Q: The target is a bacterial excisionase: MTTERWASVEDVARHLGVAKDSVYRWIETRSLPAHKIRRLWKFQLSEVDEWVRAGGADAHDGAAKGGPR

The starting nanobody, numbered sequentially along its chain, is: QVQLVESGGGLVQPGGSLRLSCAASGFINSLIDMGWFRQDPGKEREFVAALDMTDGSTAYADSVKGRFTISRDNAKNTLYLQMNNPKPEDTAVYYCARLFWESDSLTNFYPLYWGQGTQVTVSS

Predicted complex (target, then binder):
């Protein structure tokens, strides 16, 4: 078992390079793994990374192909 | 797609009562914290009441304490505002919102999704 700390919404936003609003919206719309601890939503970054690898953030976000790298 | 739809507004006499409803859909079906706000034309939205769905805690603006009660039907994902003894000062468009708490006190929150609003008019 890891000793992973609980991450805040702001930690996840920084980790993924997105706005805090996106993190909140993804809880509601893309099943971003989140856990309500008392009043606050908290995250395990390992779960968030797995969700990213499974395509959770990828969907229709201008994933329209053809963009240069 | 997430949606919030307010209903139940209308004309009410001072000292009467009115109950507002807010139907929520498209959210992941779990504990969604919600609240009520109100607005006069040309002014900023004003907090009225909030409900923490995890433990049932509530918060109220001082102007409505003892007169308004926030509640929710978990099975229908519907938020209510019971308005007892309304006053002319309570005339406004009432909005419900999905809230995210940003502290363990009921004082900091981030409203994210809004309904279209329902008009409440307290006569005379």
């Amino acid at each position: 078992m890891t000793t992973e700390r609980w991450a805040s919404v702001e930690d996840v936003a920084r980790h993924l390079g997105v706005a805090k609003d996106s993190v909140y919206r993804w809880i509601e719309t893309r099943s971003l793994p989140a856990h309500k601890i008392r009043r606050l939503w908290k995250f395990q970054l390992s779960e968030v990374d797995e969700w990213v690898r499974a395509g959770g953030a990828d969907a229709h976000d201008g994933a329209a192909k053809g963009g240069p790298r | 797609q997430v949606q919030l739809v307010e209903s139940g507004g209308g004309l009410v006499q001072p000292g009467g009562s009115l109950r507002l409803s807010c139907a929520a859909s498209g959210f992941i079906n779990s504990l969604i914290d919600m609240g009520w706000f109100r607005q006069d034309p040309g002014k900023e939205r004003e907090f009225v009441a909030a409900l923490d769905m995890t433990d049932g805690s509530t918060a109220y603006a001082d102007s409505v304490k003892g007169r308004f009660t926030i509640s929710r039907d978990n099975a229908k994902n519907t938020l209510y505002l019971q308005m007892n003894n309304p006053k002319p000062e309570d005339t406004a468009v009432y909005y419900c919102a999905r809230l995210f708490w940003e502290s363990d006190s009921l004082t900091n929150f981030y409203p994210l999704y809004w309904g279209q609003g329902t008009q409440v008019t307290v006569s005379s």

All structures and binding effects here are inferred by computation, not observed.

The first design combines D52T, T54Q and E102V. In the binder's CDR2, Asp52 forms salt bridges with target Lys36 and Arg39, and Thr54 hydrogen-bonds to Lys36. In CDR3, Glu102 pairs with target Lys20 and hydrogen-bonds to Tyr24. What happens?

A: Predicted binding is greatly reduced, and no reliable pose emerges. Removing two acids that face basic residues may be responsible, but the mutations cannot be judged separately.

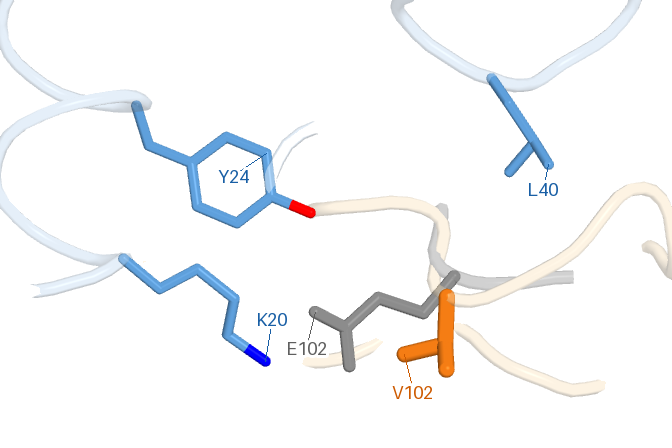
E102V laid onto the earlier pose near Lys20, Tyr24 and Leu40, with the old side chain gray, the new one orange and target residues blue. Throughout, dashed lines are the polar contacts of just the one model drawn; the text follows the consensus of the predictions, so the two can differ.

Q: What about Y110N? This CDR3 tyrosine lies against target Asp21 and Tyr24 and hydrogen-bonds to Asp21.

A: Predicted binding is essentially unchanged. Asparagine keeps the hydrogen bond, while binder Glu102 now packs against Tyr24, perhaps compensating for the missing ring.

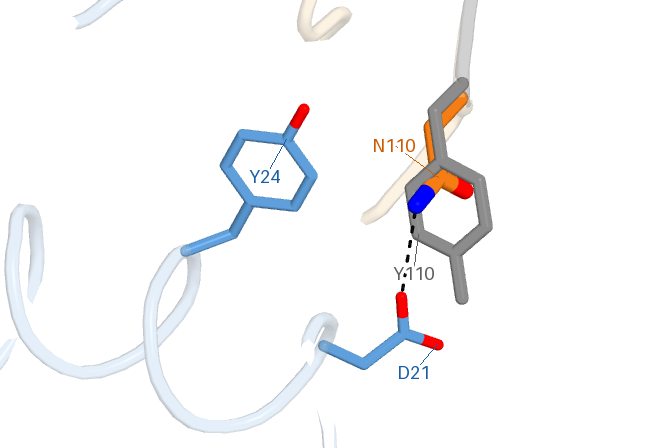
Y110N beside target Asp21 and Tyr24.

Q: Next come F27E, L31I and E102W. In CDR1, Phe27 rests on target Glu28 and Leu31 has no stable contact. Glu102 engages target Lys20 and Tyr24.

A: The design ranks about level with the start. Binder Glu27 makes no lasting contact, Ile31 grazes target Lys36 and Trp41, and Trp102 brushes Tyr24 and Leu40. The Lys20 salt bridge seems dispensable in this combination.

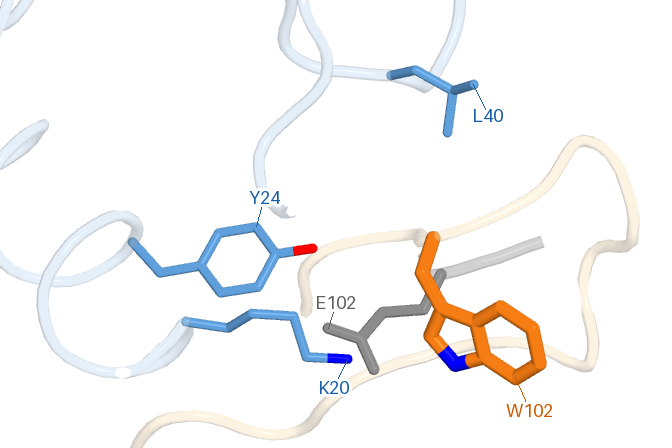
E102W with target Lys20, Tyr24 and Leu40.

Q: Ser57 in CDR2 hydrogen-bonds to target Arg39. What does S57R do?

A: It leaves predicted binding about the same, despite bringing a positive charge close to Arg39.

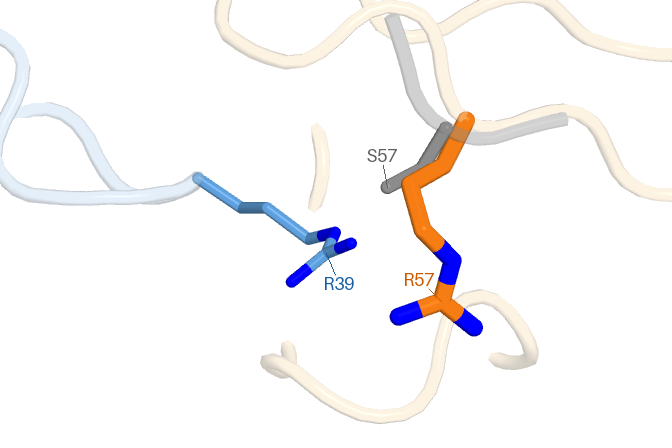
S57R next to target Arg39.

Q: And S57D, replacing the same hydrogen-bonding serine?

A: Again the ranking hardly moves, although aspartate forms a salt bridge with target Arg39. Since either charge is tolerated, this position probably contributes little. The starting design remains the current lead.

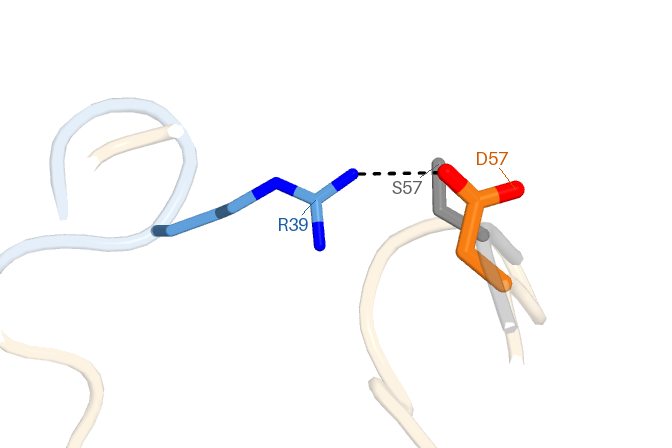
S57D next to target Arg39.

Q: How do D33N, D52S and S105N fare together? Asp33 in CDR1 pairs with target Lys36, Asp52 with Lys36 and Arg39, and Ser105 in CDR3 only grazes Arg39.

A: This is expected to be a much weaker binder, with no dependable pose. Both acidic partners of Lys36 are neutralized, a plausible cause, though no single mutation is isolated.

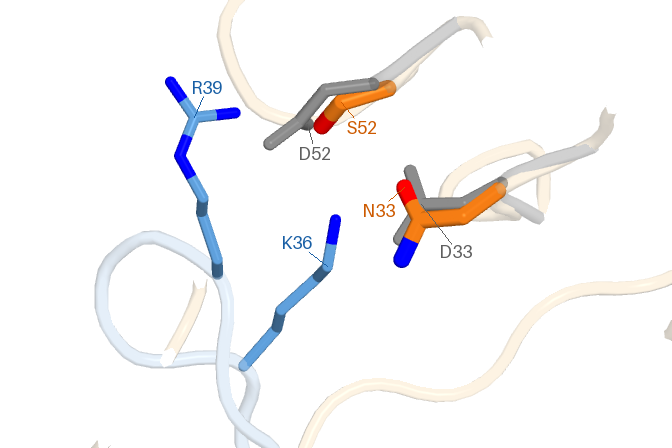
D52S and D33N laid onto the earlier pose by target Lys36 and Arg39.

Q: Consider I28K, T54S and W101Y. Ile28 in CDR1 packs against target Glu28, Thr54 hydrogen-bonds to Lys36, and Trp101 in CDR3 lies on Arg39.

A: The design ranks better and becomes the current lead, carrying all three forward. Binder Lys28 keeps the packing and adds hydrogen bonds with target Glu28, involving backbone atoms, and with Ser31. Ser54 only skims Lys36 and Arg38, while Tyr101 still covers Arg39. The new polar contacts may explain the gain, but the credit belongs to the set.

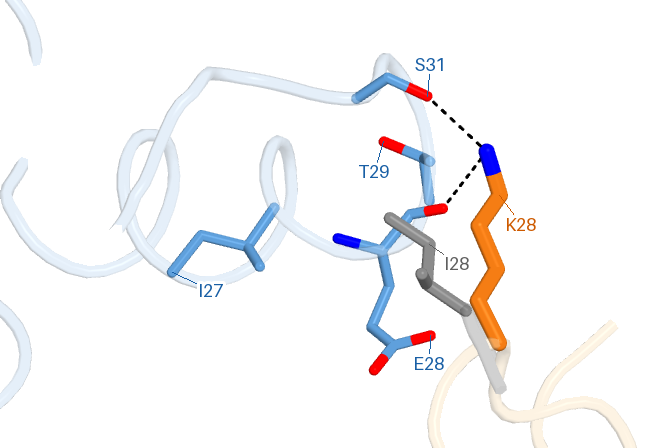
I28K among target Ile27, Glu28, Thr29 and Ser31.

Q: What follows from D33I, R98P and F100M? Asp33 pairs with target Lys36. In CDR3, Arg98 forms a salt bridge with target Glu28, and Phe100 packs against Tyr24 and Trp41.

A: It ranks far worse than the current lead and has no credible pose. Charge pairing and an aromatic ring disappear together, and proline may distort the base of the loop.

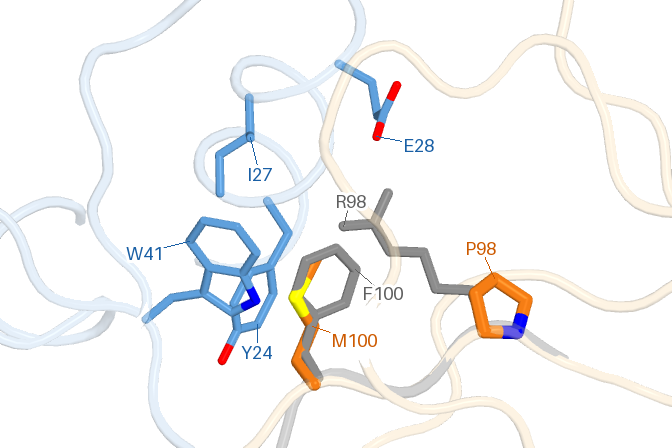
F100M and R98P laid onto the earlier pose near target Tyr24, Ile27, Glu28 and Trp41.

Q: And G26Y, D55Y and L112D? Gly26 in CDR1 scarcely reaches target Glu28, Asp55 in CDR2 pairs with Arg39, and Leu112 in CDR3 rests on Tyr24 and Arg25.

A: These are predicted to weaken binding sharply, leaving the pose uncertain. Added bulk, a lost salt bridge or a charge at a hydrophobic contact could each contribute.

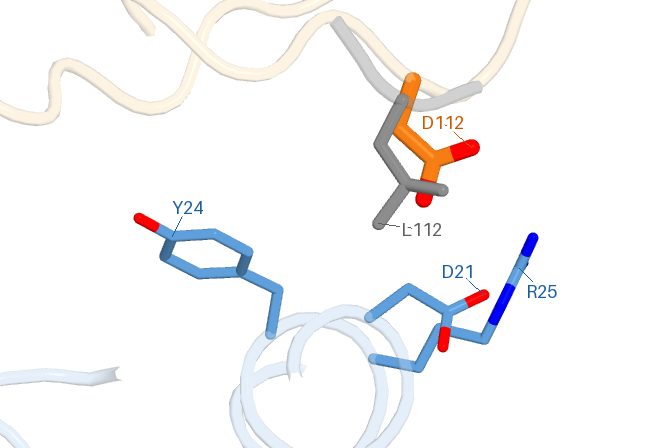
L112D laid onto the earlier pose by target Asp21, Tyr24 and Arg25.

Q: What does D33N do alone, at the salt bridge with target Lys36?

A: Predicted binding is greatly reduced, with no trustworthy pose. Asparagine is nearly the same shape as aspartate, so the negative charge is probably what matters. That loss could also account for the earlier designs that replace Asp33.

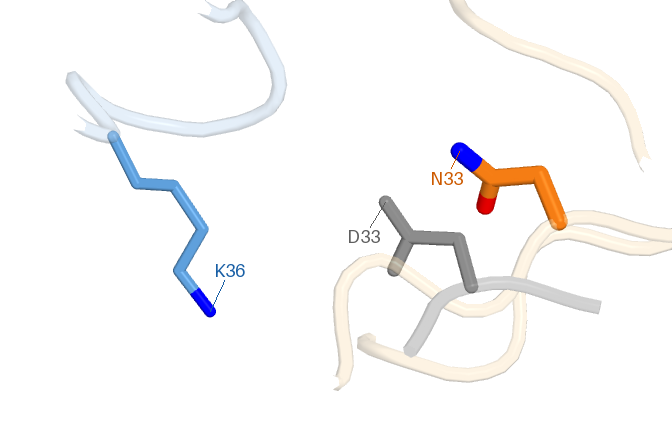
D33N with target Lys36.

Q: How about F100H, where the phenyl ring meets target Tyr24 and Trp41?

A: It is a poorer predicted binder. Histidine keeps both contacts and adds a hydrogen bond to Trp41, but binder Lys28 loses its backbone bond to target Glu28. This aromatic patch seems to prefer the larger, less polar ring.

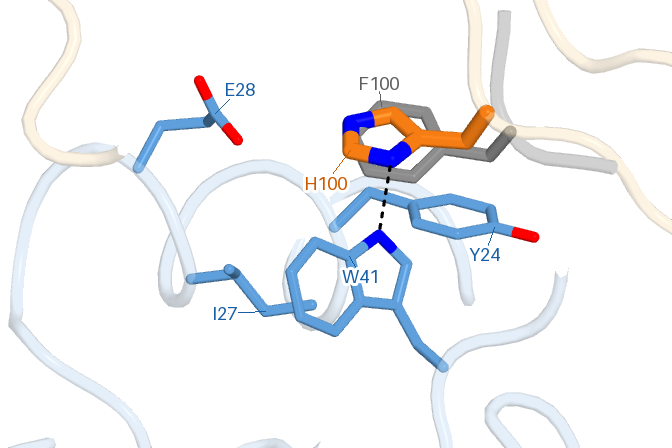
F100H among target Tyr24, Ile27, Glu28 and Trp41.

Q: Suppose F100H, at that same aromatic contact, joins N29K and D55E. Asn29 in CDR1 just brushes target Glu28, and Asp55 pairs with Arg39.

A: The design ranks far worse than the current lead. Binder Lys29 packs on target Ile27 and Trp41, Glu55 pairs with Arg38 and Arg39, and His100 hydrogen-bonds to Glu28 and Trp41. Binder Lys28 loses its backbone bond, and Asp52 its bridge to Lys36. Histidine likely explains part of the drop, and a charge against hydrophobic residues may add to it.

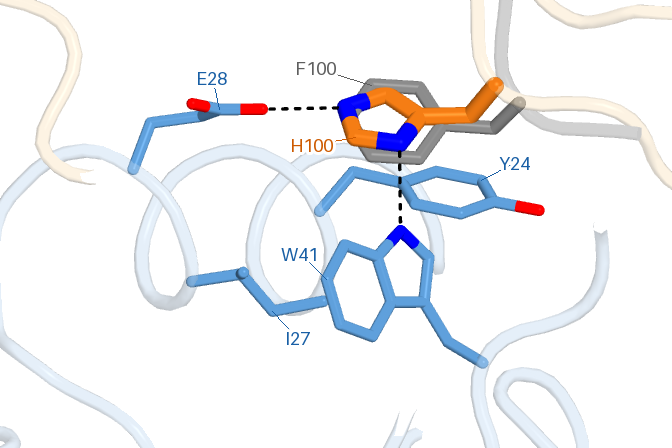
F100H, in the combined design, with target Tyr24, Ile27, Glu28 and Trp41.

Q: In the current lead, Asp104 in CDR3 hydrogen-bonds through its backbone to target Arg39. What does D104V do?

A: It is predicted to weaken binding. The backbone bond survives, so the contacts do not explain the decline. Aspartate pairs with target Arg38 in the starting design, hinting that its charge is useful here.

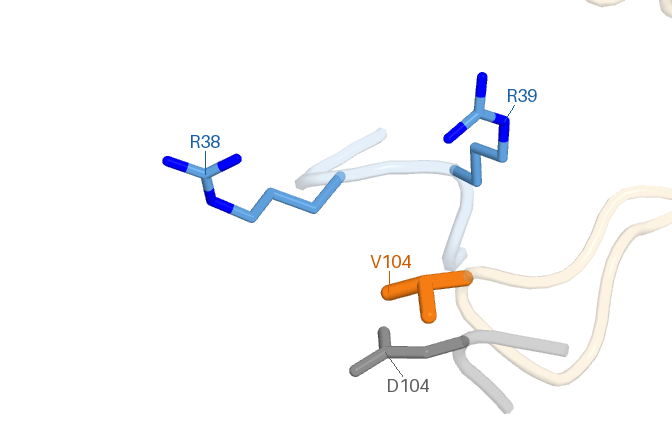
D104V near target Arg38 and Arg39.

Q: And R98K, at the salt bridge with target Glu28?

A: Predicted binding is reduced. Lysine still pairs with Glu28 and packs against it, and binder Asn29 gains contacts there too. The contacts offer no clear cause, though arginine's broad, flat charged group may fit better.

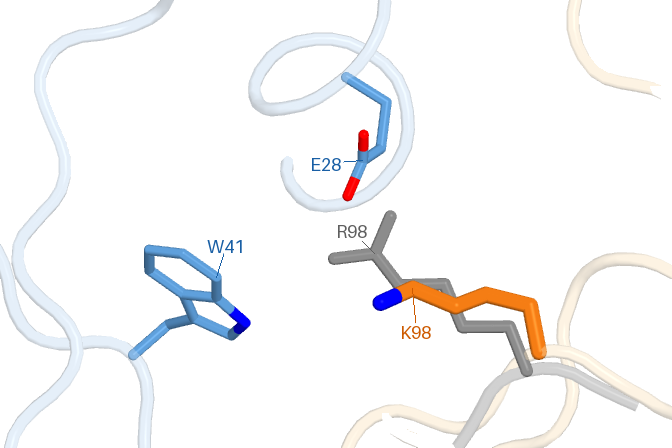
R98K with target Glu28 and Trp41.

Q: What about D104K, again at the backbone bond to target Arg39?

A: This is expected to be a weaker binder, with that bond intact. Both valine and lysine remove an acid near the target's arginines, which suggests that longer-range attraction matters.

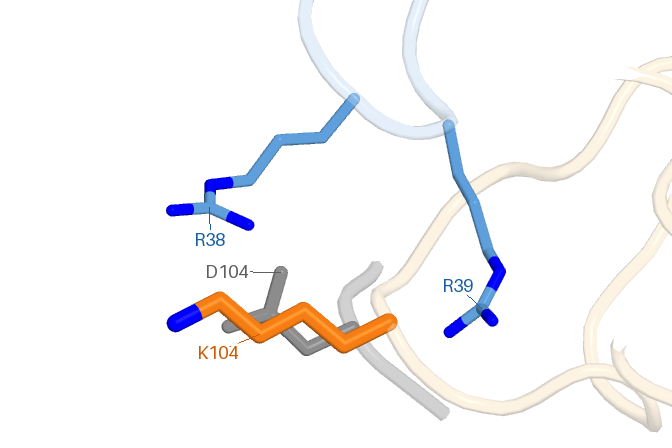
D104K near target Arg38 and Arg39.

Q: How does N29F fare, replacing the asparagine that brushes target Glu28?

A: Predicted binding is improved, and this becomes the current lead. Phenylalanine packs against target Ile27 and Trp41, apparently outweighing the loss of binder Asp52's bridge to Lys36. Lysine reaches the same residues in an earlier design, but an uncharged ring probably suits this hydrophobic surface better.

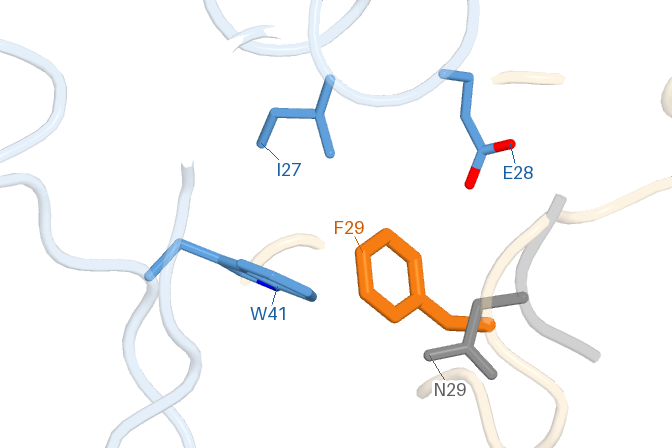
N29F with target Ile27, Glu28 and Trp41.

Q: And S103E? This CDR3 serine lightly touches target Arg39 and Leu40.

A: It ranks far worse, without a reliable pose. The serine's faint contacts do not explain so large an effect. Glutamate may crowd Leu40 or disturb the loop.

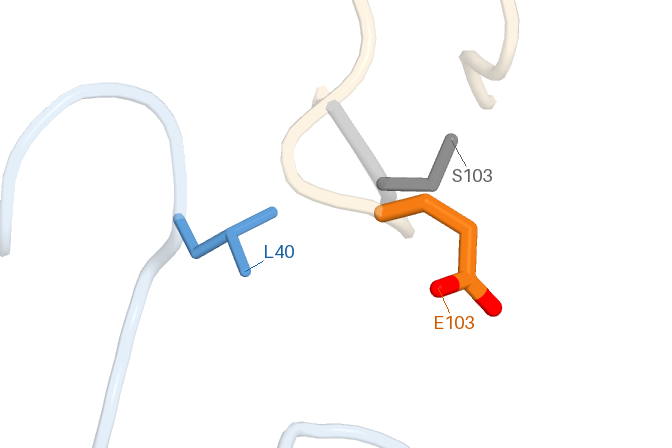
S103E beside target Leu40.

Q: Which design is best overall?

A: The one carrying I28K, N29F, T54S and W101Y. It ranks far better than the start, with moderate confidence in its predicted interface: QVQLVESGGGLVQPGGSLRLSCAASGFKFSLIDMGWFRQDPGKEREFVAALDMSDGSTAYADSVKGRFTISRDNAKNTLYLQMNNPKPEDTAVYYCARLFYESDSLTNFYPLYWGQGTQVTVSS

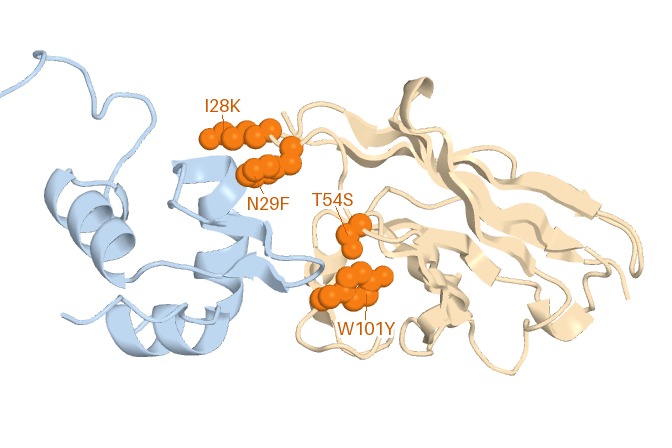
The final complex, with the target pale blue, the binder pale orange and side chains that differ from the start as orange spheres.

Q: What does this target want from a binder?

A: The predictions favor acids facing the target's basic stretch from Lys36 to Arg39. Binder Asp33 has the clearest support, and Asp104 also helps. Asp52 and Asp55 pair with Arg39, though neither is changed alone. Against the target's hydrophobic Tyr24, Ile27 and Trp41, phenylalanines at binder positions 29 and 100 are favored. Target Glu28 is best met by binder Arg98, with Lys28 beside it as part of a favorable set.

Binder position 57 accepts either charge, and 110 tolerates asparagine. The predictions argue against neutralizing Asp33, replacing Asp104 with valine or lysine, or introducing Lys98, His100 or Glu103. An extra hydrogen bond or salt bridge does not by itself make a better predicted binder.